# A minibinder against the helix and strand edge of YvgO

A leucine juts from the start of a helix in YvgO, a bacterial stress response protein, offering a hydrophobic knob for a partner to close around. An aspartate lies just before it, and a β-strand runs nearby. This is the site addressed by an 82-residue minibinder. Every structure here, and everything said about binding, comes from computational prediction and not from measurement.

Target sequence: MSIPTPLNQSLNQEKPQFKTSAIDLSIGLDLLGIGNSIRDAIVQSNNRSGFVKNCMETAFYSAGQRYNVMVFNLSQGYHNGLRGVKFYGSANYHGVIYGIWVFESGQFTNQGDGGWINWAFKGWFDRNGQTVTFLKP

Starting binder: MIIIEGKINAESEEELKKAKEILDKYKDKIEIKVEIEGRTIRFLIFSYSKDDKEYFDNIRKVLKELNKVAKNMEVEVHIDLD

The predicted pose of the binder on its target:
Amino acid sequence: MSIPTPLNQSLNQEKPQFKTSAIDLSIGLDLLGIGNSIRDAIVQSNNRSGFVKNCMETAFYSAGQRYNVMVFNLSQGYHNGLRGVKFYGSANYHGVIYGIWVFESGQFTNQGDGGWINWAFKGWFDRNGQTVTFLKP
Amino acid sequence: MIIIEGKINAESEEELKKAKEILDKYKDKIEIKVEIEGRTIRFLIFSYSKDDKEYFDNIRKVLKELNKVAKNMEVEVHIDLD
């Protein structure tokens, strides 16, 4: 592996779509385990829609099927109103960076293309167009 | 490869010192890169698929210890297929 993510690039303020938050480690979610499970699942992906779906499904099941999941192509606009975030990660698929959130509730608006290669979500929600309102399970 | 990126905005010099001491405690056990500017600590923890259980457990421990002392810590898990 030739190039890991440099510290300053990952924390560059010029990429405001990236959202991090304190992780509640007291609930016992295994961030490394979830990350490793997602990596293993998406290594076998053959296309972008399969990759996006695999990220979503694996995150949901690896977090115990008790939280909502959002996977989103970070190259396009969005409004992040998600709350109770228990895991946040990113995955690179052939140069396209996707965000992966595992969370309790809140609202997410896709401000870009609504195609299956750009986002997937799973859990308990009501959808109105490109705005998804997630409920506590 | 998994990269755990963290950012701590310390509210005091005492908090900054405690967080730095925790990161230093684990530097010989896991691969960590740390950058401190003012009261902000940025760190990267590198985890490879070939690493063993003890290595993974040390990553979990450092995050747990930091969570107890840092009031404002943000974490992102980078899943790098390269």

The binder's fourth strand pairs with the target's, V77 and I79 making backbone hydrogen bonds to target Y88 and S90. Binder I2, F56 and I59 surround the knob, target L32, while binder R60 forms a salt bridge with target D30. Each step makes one substitution in the template, the best design up to that point, and is judged against it.

## The fourth strand

With E74M, the design is expected to bind about as well as the template. The glutamate only grazes the target's T20–A22 loop, whereas methionine settles against S21. Binder I2 also reaches target N36, and I79 adds a backbone hydrogen bond to target N92. These additions bring no predicted benefit, and the template stays.

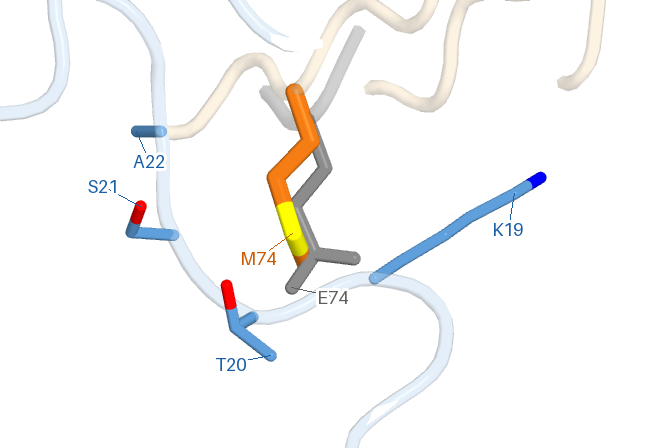
E74M beside target K19, T20, S21 and A22, with the old side chain gray, the new one orange and target residues blue. Each close-up shows one of several predicted models, with close polar atoms joined by dashes; only those that persist from model to model count as bonds in the text.

Next door, V75I also leaves predicted binding about level. Valine rests against target I23; isoleucine loses that contact and merely brushes target T20, L31 and Y88 as the binder repositions. The extra carbon seems to be accommodated without finding a better fit, so valine is kept.

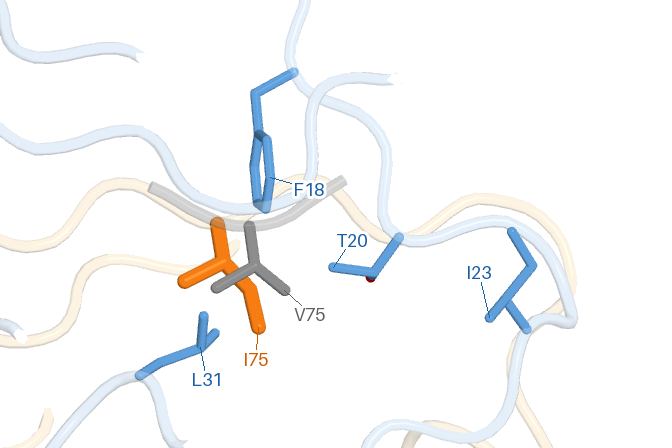
V75I with target F18, T20, I23 and L31.

## The third strand, second helix and C-terminus

R42Y, in the third strand, is expected to make a weaker binder. Neither side chain holds a contact with the target. Elsewhere, binder I2 leaves target L32 and E76 loses a hydrogen bond to target S90, while I79 gains contacts with target G35 and N92. Any cost is presumably indirect, and the substitution is dropped.

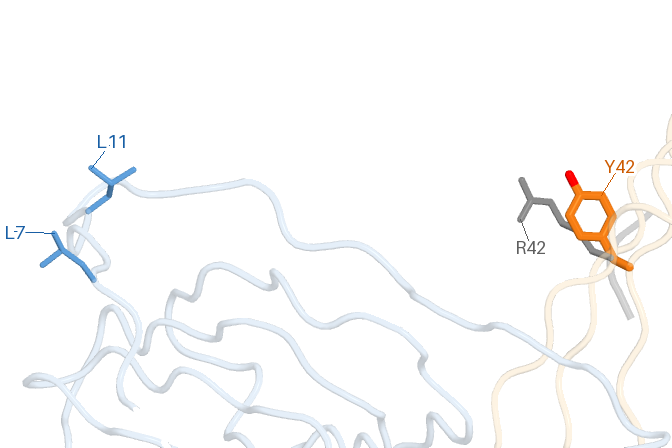
R42Y with target L7 and L11.

A weaker binder is also predicted for R60M, in the second helix. Arginine lies against target D30 and pairs with its charge, whereas neutral methionine only skims target L29 and L31. Binder K50 picks up a salt bridge to target D40, though it also comes near the like charge of target R39. Losing the D30 pairing is the likeliest explanation, and arginine stays.

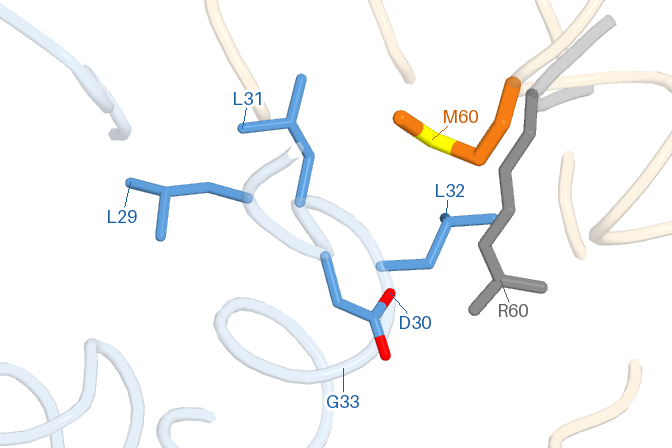
R60M with target L29, D30, L31, L32 and G33.

Back in the third strand, L44Y makes no appreciable difference to expected binding. Neither residue engages the target. The binder settles a little differently, gaining contacts through I2 and I79 and giving up the bond from E76 to target S90. The template is unchanged.

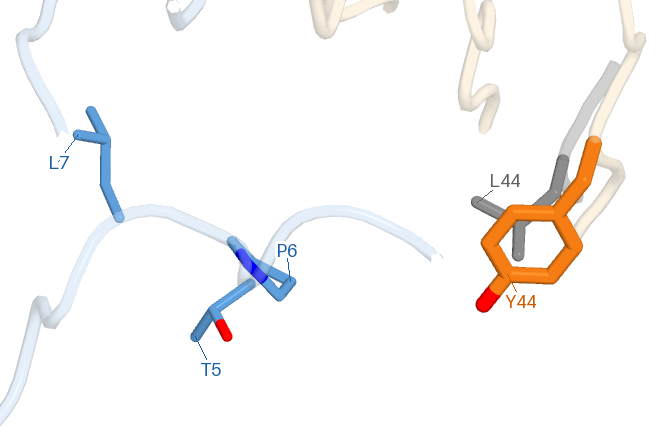
L44Y with target T5, P6 and L7.

At the C-terminus, D82W yields what is expected to be a weaker binder, and is discarded. The tryptophan, like the aspartate, finds no lasting partner on the target. The surrounding changes resemble those of L44Y, except that binder I2 also slips off target L32, as it does with R42Y. That may contribute, but the contacts do not establish a cause.

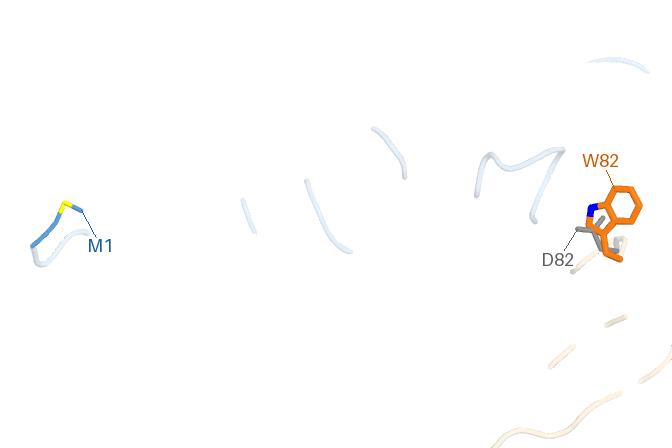
D82W with target M1.

## The strand pairing and the supporting fold

H78T is predicted to weaken binding. Histidine reaches across the paired strands to hydrogen-bond with target S90, but the shorter threonine hardly meets it. Binder E76 loses its bond to S90 too, although L44Y tolerates that loss. This points to the histidine's reach as what matters, even though threonine generally suits a β-strand, and H78 is retained.

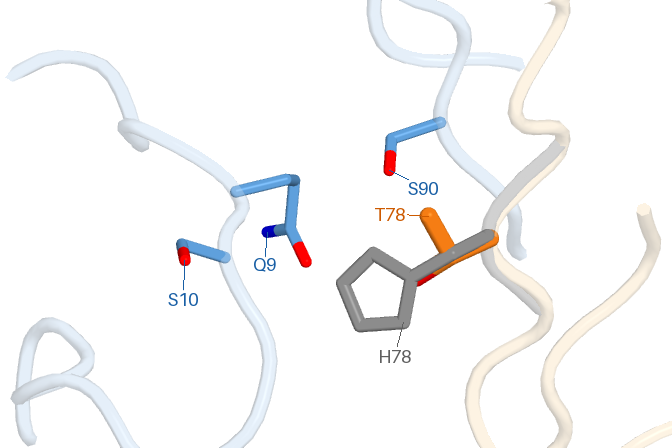
H78T with target Q9, S10 and S90.

The loop substitution S49N is expected to bind much like the template. Serine has only a glancing encounter with target R39, and asparagine has no persistent contact. Little is at stake for either small polar residue, and serine remains.

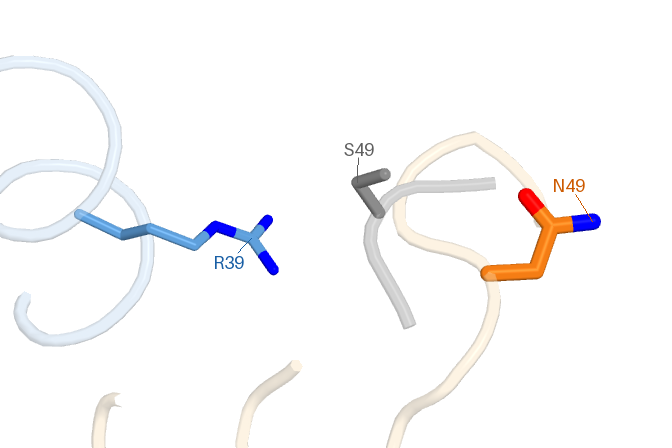
S49N with target R39.

L16F, in the first helix, is expected to give a stronger binder. Neither leucine nor phenylalanine contacts the target, so the interface does not explain the gain. The larger ring might fill out the binder's own core and steady the fold, but that is conjecture. This design becomes the template.

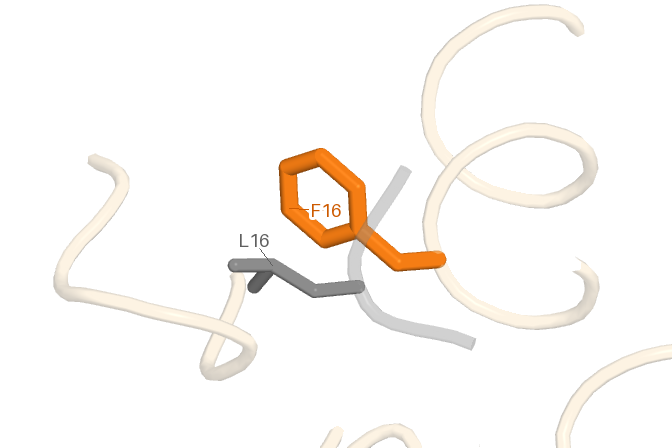
L16F, with no target residue close enough to be drawn.

## Along the target helix

L81F is expected to be a weaker binder than this new template. Leucine sits against target I42, and phenylalanine extends to V43, N92 and Y93 as well. Toward the other end of the binder's strand, however, V75 loses contact with target L31. The bulky ring may win its local contacts by disturbing how the whole strand lies, so leucine is kept.

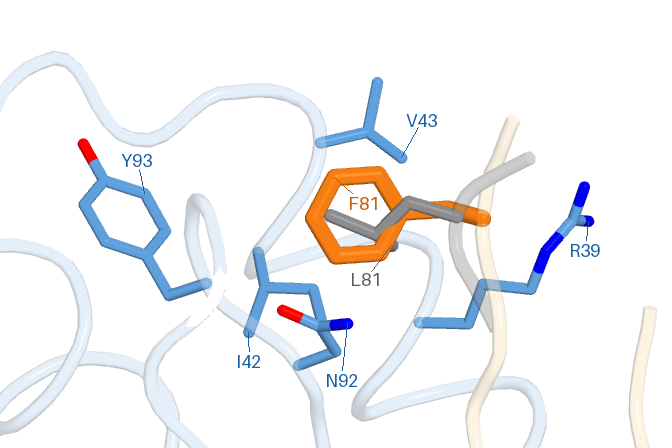
L81F with target R39, I42, V43, N92 and Y93.

With R60Q, the prediction is again a weaker binder. Glutamine still hydrogen-bonds to target D30 but cannot form a salt bridge, and a new contact between binder E74 and target T20 does not compensate. Since both a hydrophobic and a neutral polar replacement fall short, the positive charge is probably what counts. Arginine stays.

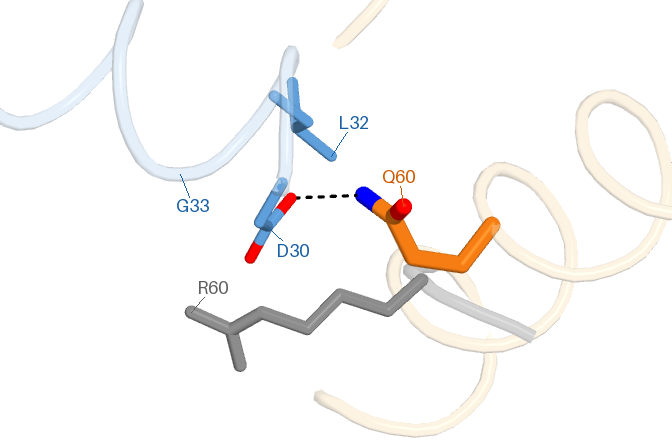
R60Q with target D30, L32 and G33.

F56Q is expected to produce a much stronger binder. Phenylalanine offers only hydrophobic contact with target L32. Glutamine preserves contact with that leucine and uses its amide to hydrogen-bond to target N36, one helical turn along. Binder K50 now lies against N36 and forms a salt bridge with target D40, and binder D80 bonds to target N92, while the bond from E76 to target S90 goes. Glutamine appears to suit a spot where hydrophobic and polar surface meet, and it is carried forward with F16.

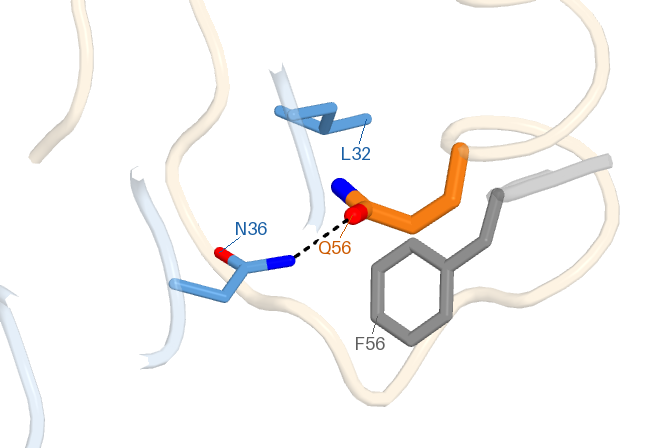
F56Q with target L32 and N36.

## Around the binder's sheet

E76A leaves expected binding essentially where it is. Alanine touches target Y88 just as glutamate does, suggesting that the carboxylate contributes little in this template. Binder D80 loses its hold on target N92 without evident penalty, so that bond is unlikely to account for the gain from F56Q. The template keeps glutamate.

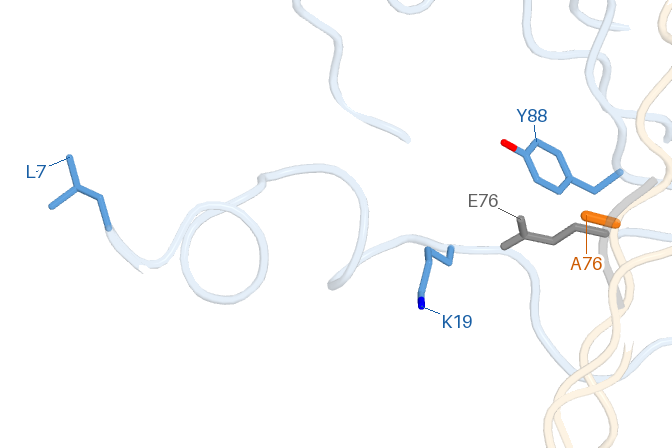
E76A with target L7, K19 and Y88.

At the N-terminus, M1V is predicted to be neither a stronger nor a weaker binder, and is not adopted. Methionine's faint contact with target R39 disappears. Binder I2 trades target L32 for R39, and L81 lets go of target V43. Evidently I2 can leave L32 without a predicted cost, at least here, which cautions against blaming that loss alone for R42Y and D82W.

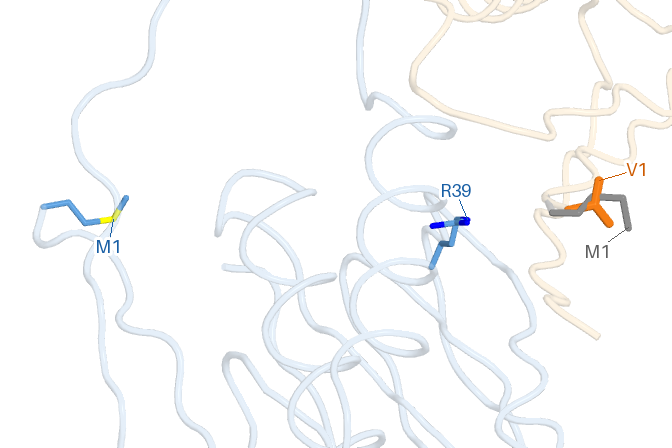
M1V in the binder, with the target's own M1 and R39.

I45L gives a design expected to match the template. These third-strand residues differ only in their branching, and neither has a stable contact with the target. Isoleucine remains.

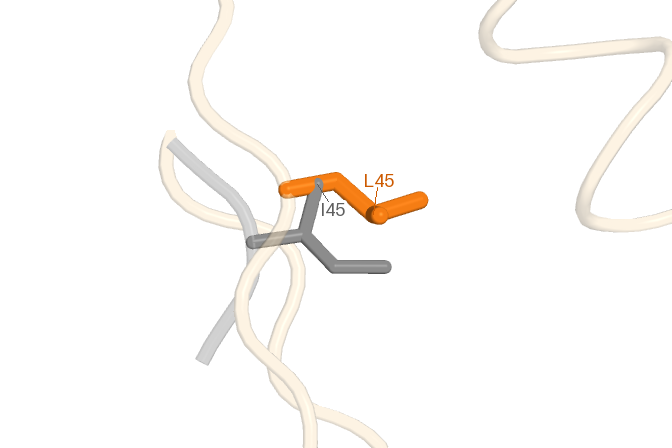
I45L, with no target residue near enough to show.

For E5L, in the first strand, predicted binding is likewise about the same. Replacing a charge with a hydrophobic group creates no contact at this position, though binder E74 now meets target K19. The substitution is not taken up.

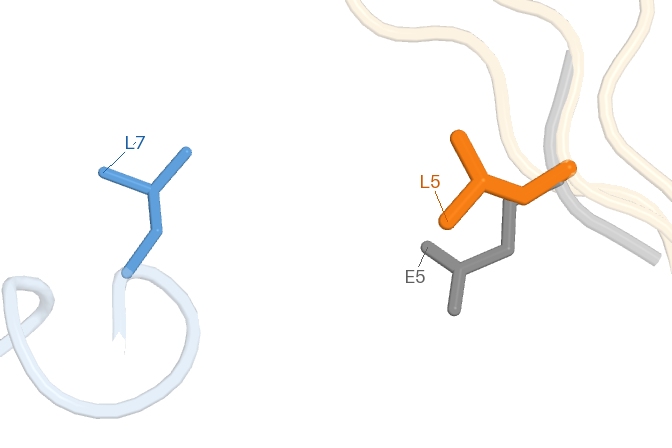
E5L with target L7.

## The second helix and neighbouring sheet

Q56L is expected to be a far weaker binder. Leucine still contacts target L32 but cannot hydrogen-bond to target N36. The binder changes its seating, with I2 coming off L32 and R60 no longer lying snugly against target D30. Phenylalanine and leucine both reach L32 and both fare much worse than glutamine, which argues that the bond to N36 helps anchor the binder. Glutamine is retained.

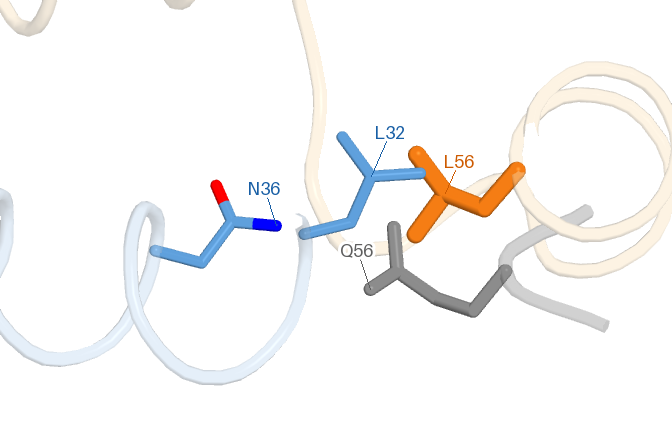
Q56L with target L32 and N36.

With F46W, expected binding hardly moves. Neither aromatic side chain maintains a target contact from the third strand, so the larger ring seems to be tolerated without adding anything. The template stands.

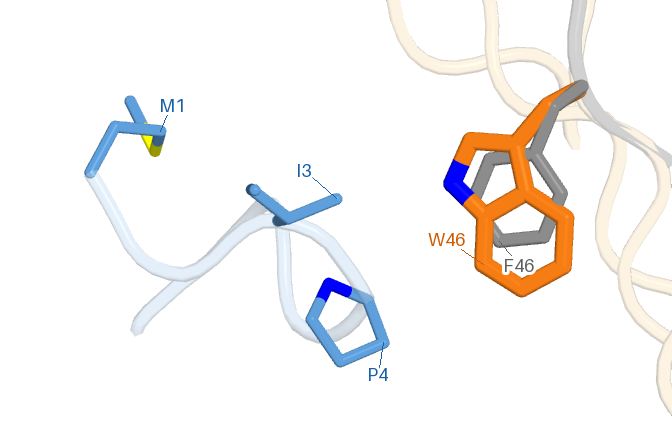
F46W with target M1, I3 and P4.

## What YvgO asks of a binder

The best design carries L16F and F56Q. It is expected to be a much stronger binder than the starting design, and its interface is predicted with confidence.

Final binder: MIIIEGKINAESEEEFKKAKEILDKYKDKIEIKVEIEGRTIRFLIFSYSKDDKEYQDNIRKVLKELNKVAKNMEVEVHIDLD

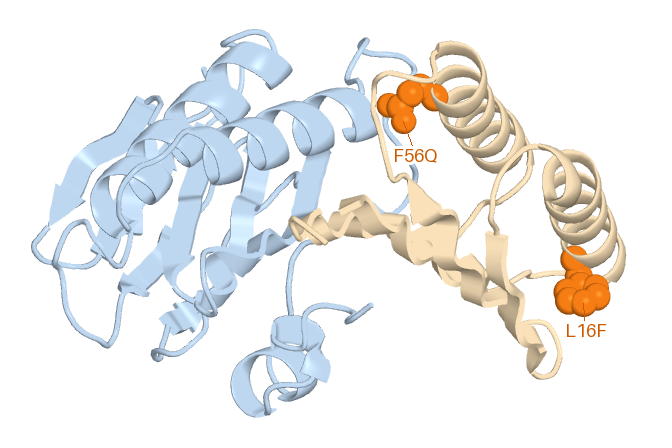
The whole final complex, with the target pale blue, the binder pale orange and the side chains that differ from the start as orange spheres.

The predictions favor a binder that extends the target's sheet while holding the adjacent helix. Backbone hydrogen bonds run from binder V77 and I79 to target Y88, S90 and N92, and from binder M73 to target S21 and A22. Aliphatic side chains fill the space alongside: I79 against target I38, R39, I42 and A91, L81 against R39, I42 and V43, and I2 and I59 around L32. Of these side chains only L81 is varied, so the roles of the others rest on the modelled structure.

The clearest preferences are polar. Binder position 56 does best with glutamine, which can both touch target L32 and hydrogen-bond to N36. Position 60 favors a positive charge, here arginine, facing target D30, and position 78 favors histidine, which reaches target S90. Binder K50 adds a salt bridge to target D40, although that pairing also appears in the less favorable R60M design. Away from the interface, phenylalanine is preferred at position 16, for reasons the contacts leave open.

The predictions argue against a purely hydrophobic residue at 56, a neutral one at 60, a short one at 78, and aromatic bulk at 42, 81 or 82. Extra contacts alone are a poor guide on this surface, which appears to reward side chains that meet its polar groups while keeping its leucine covered.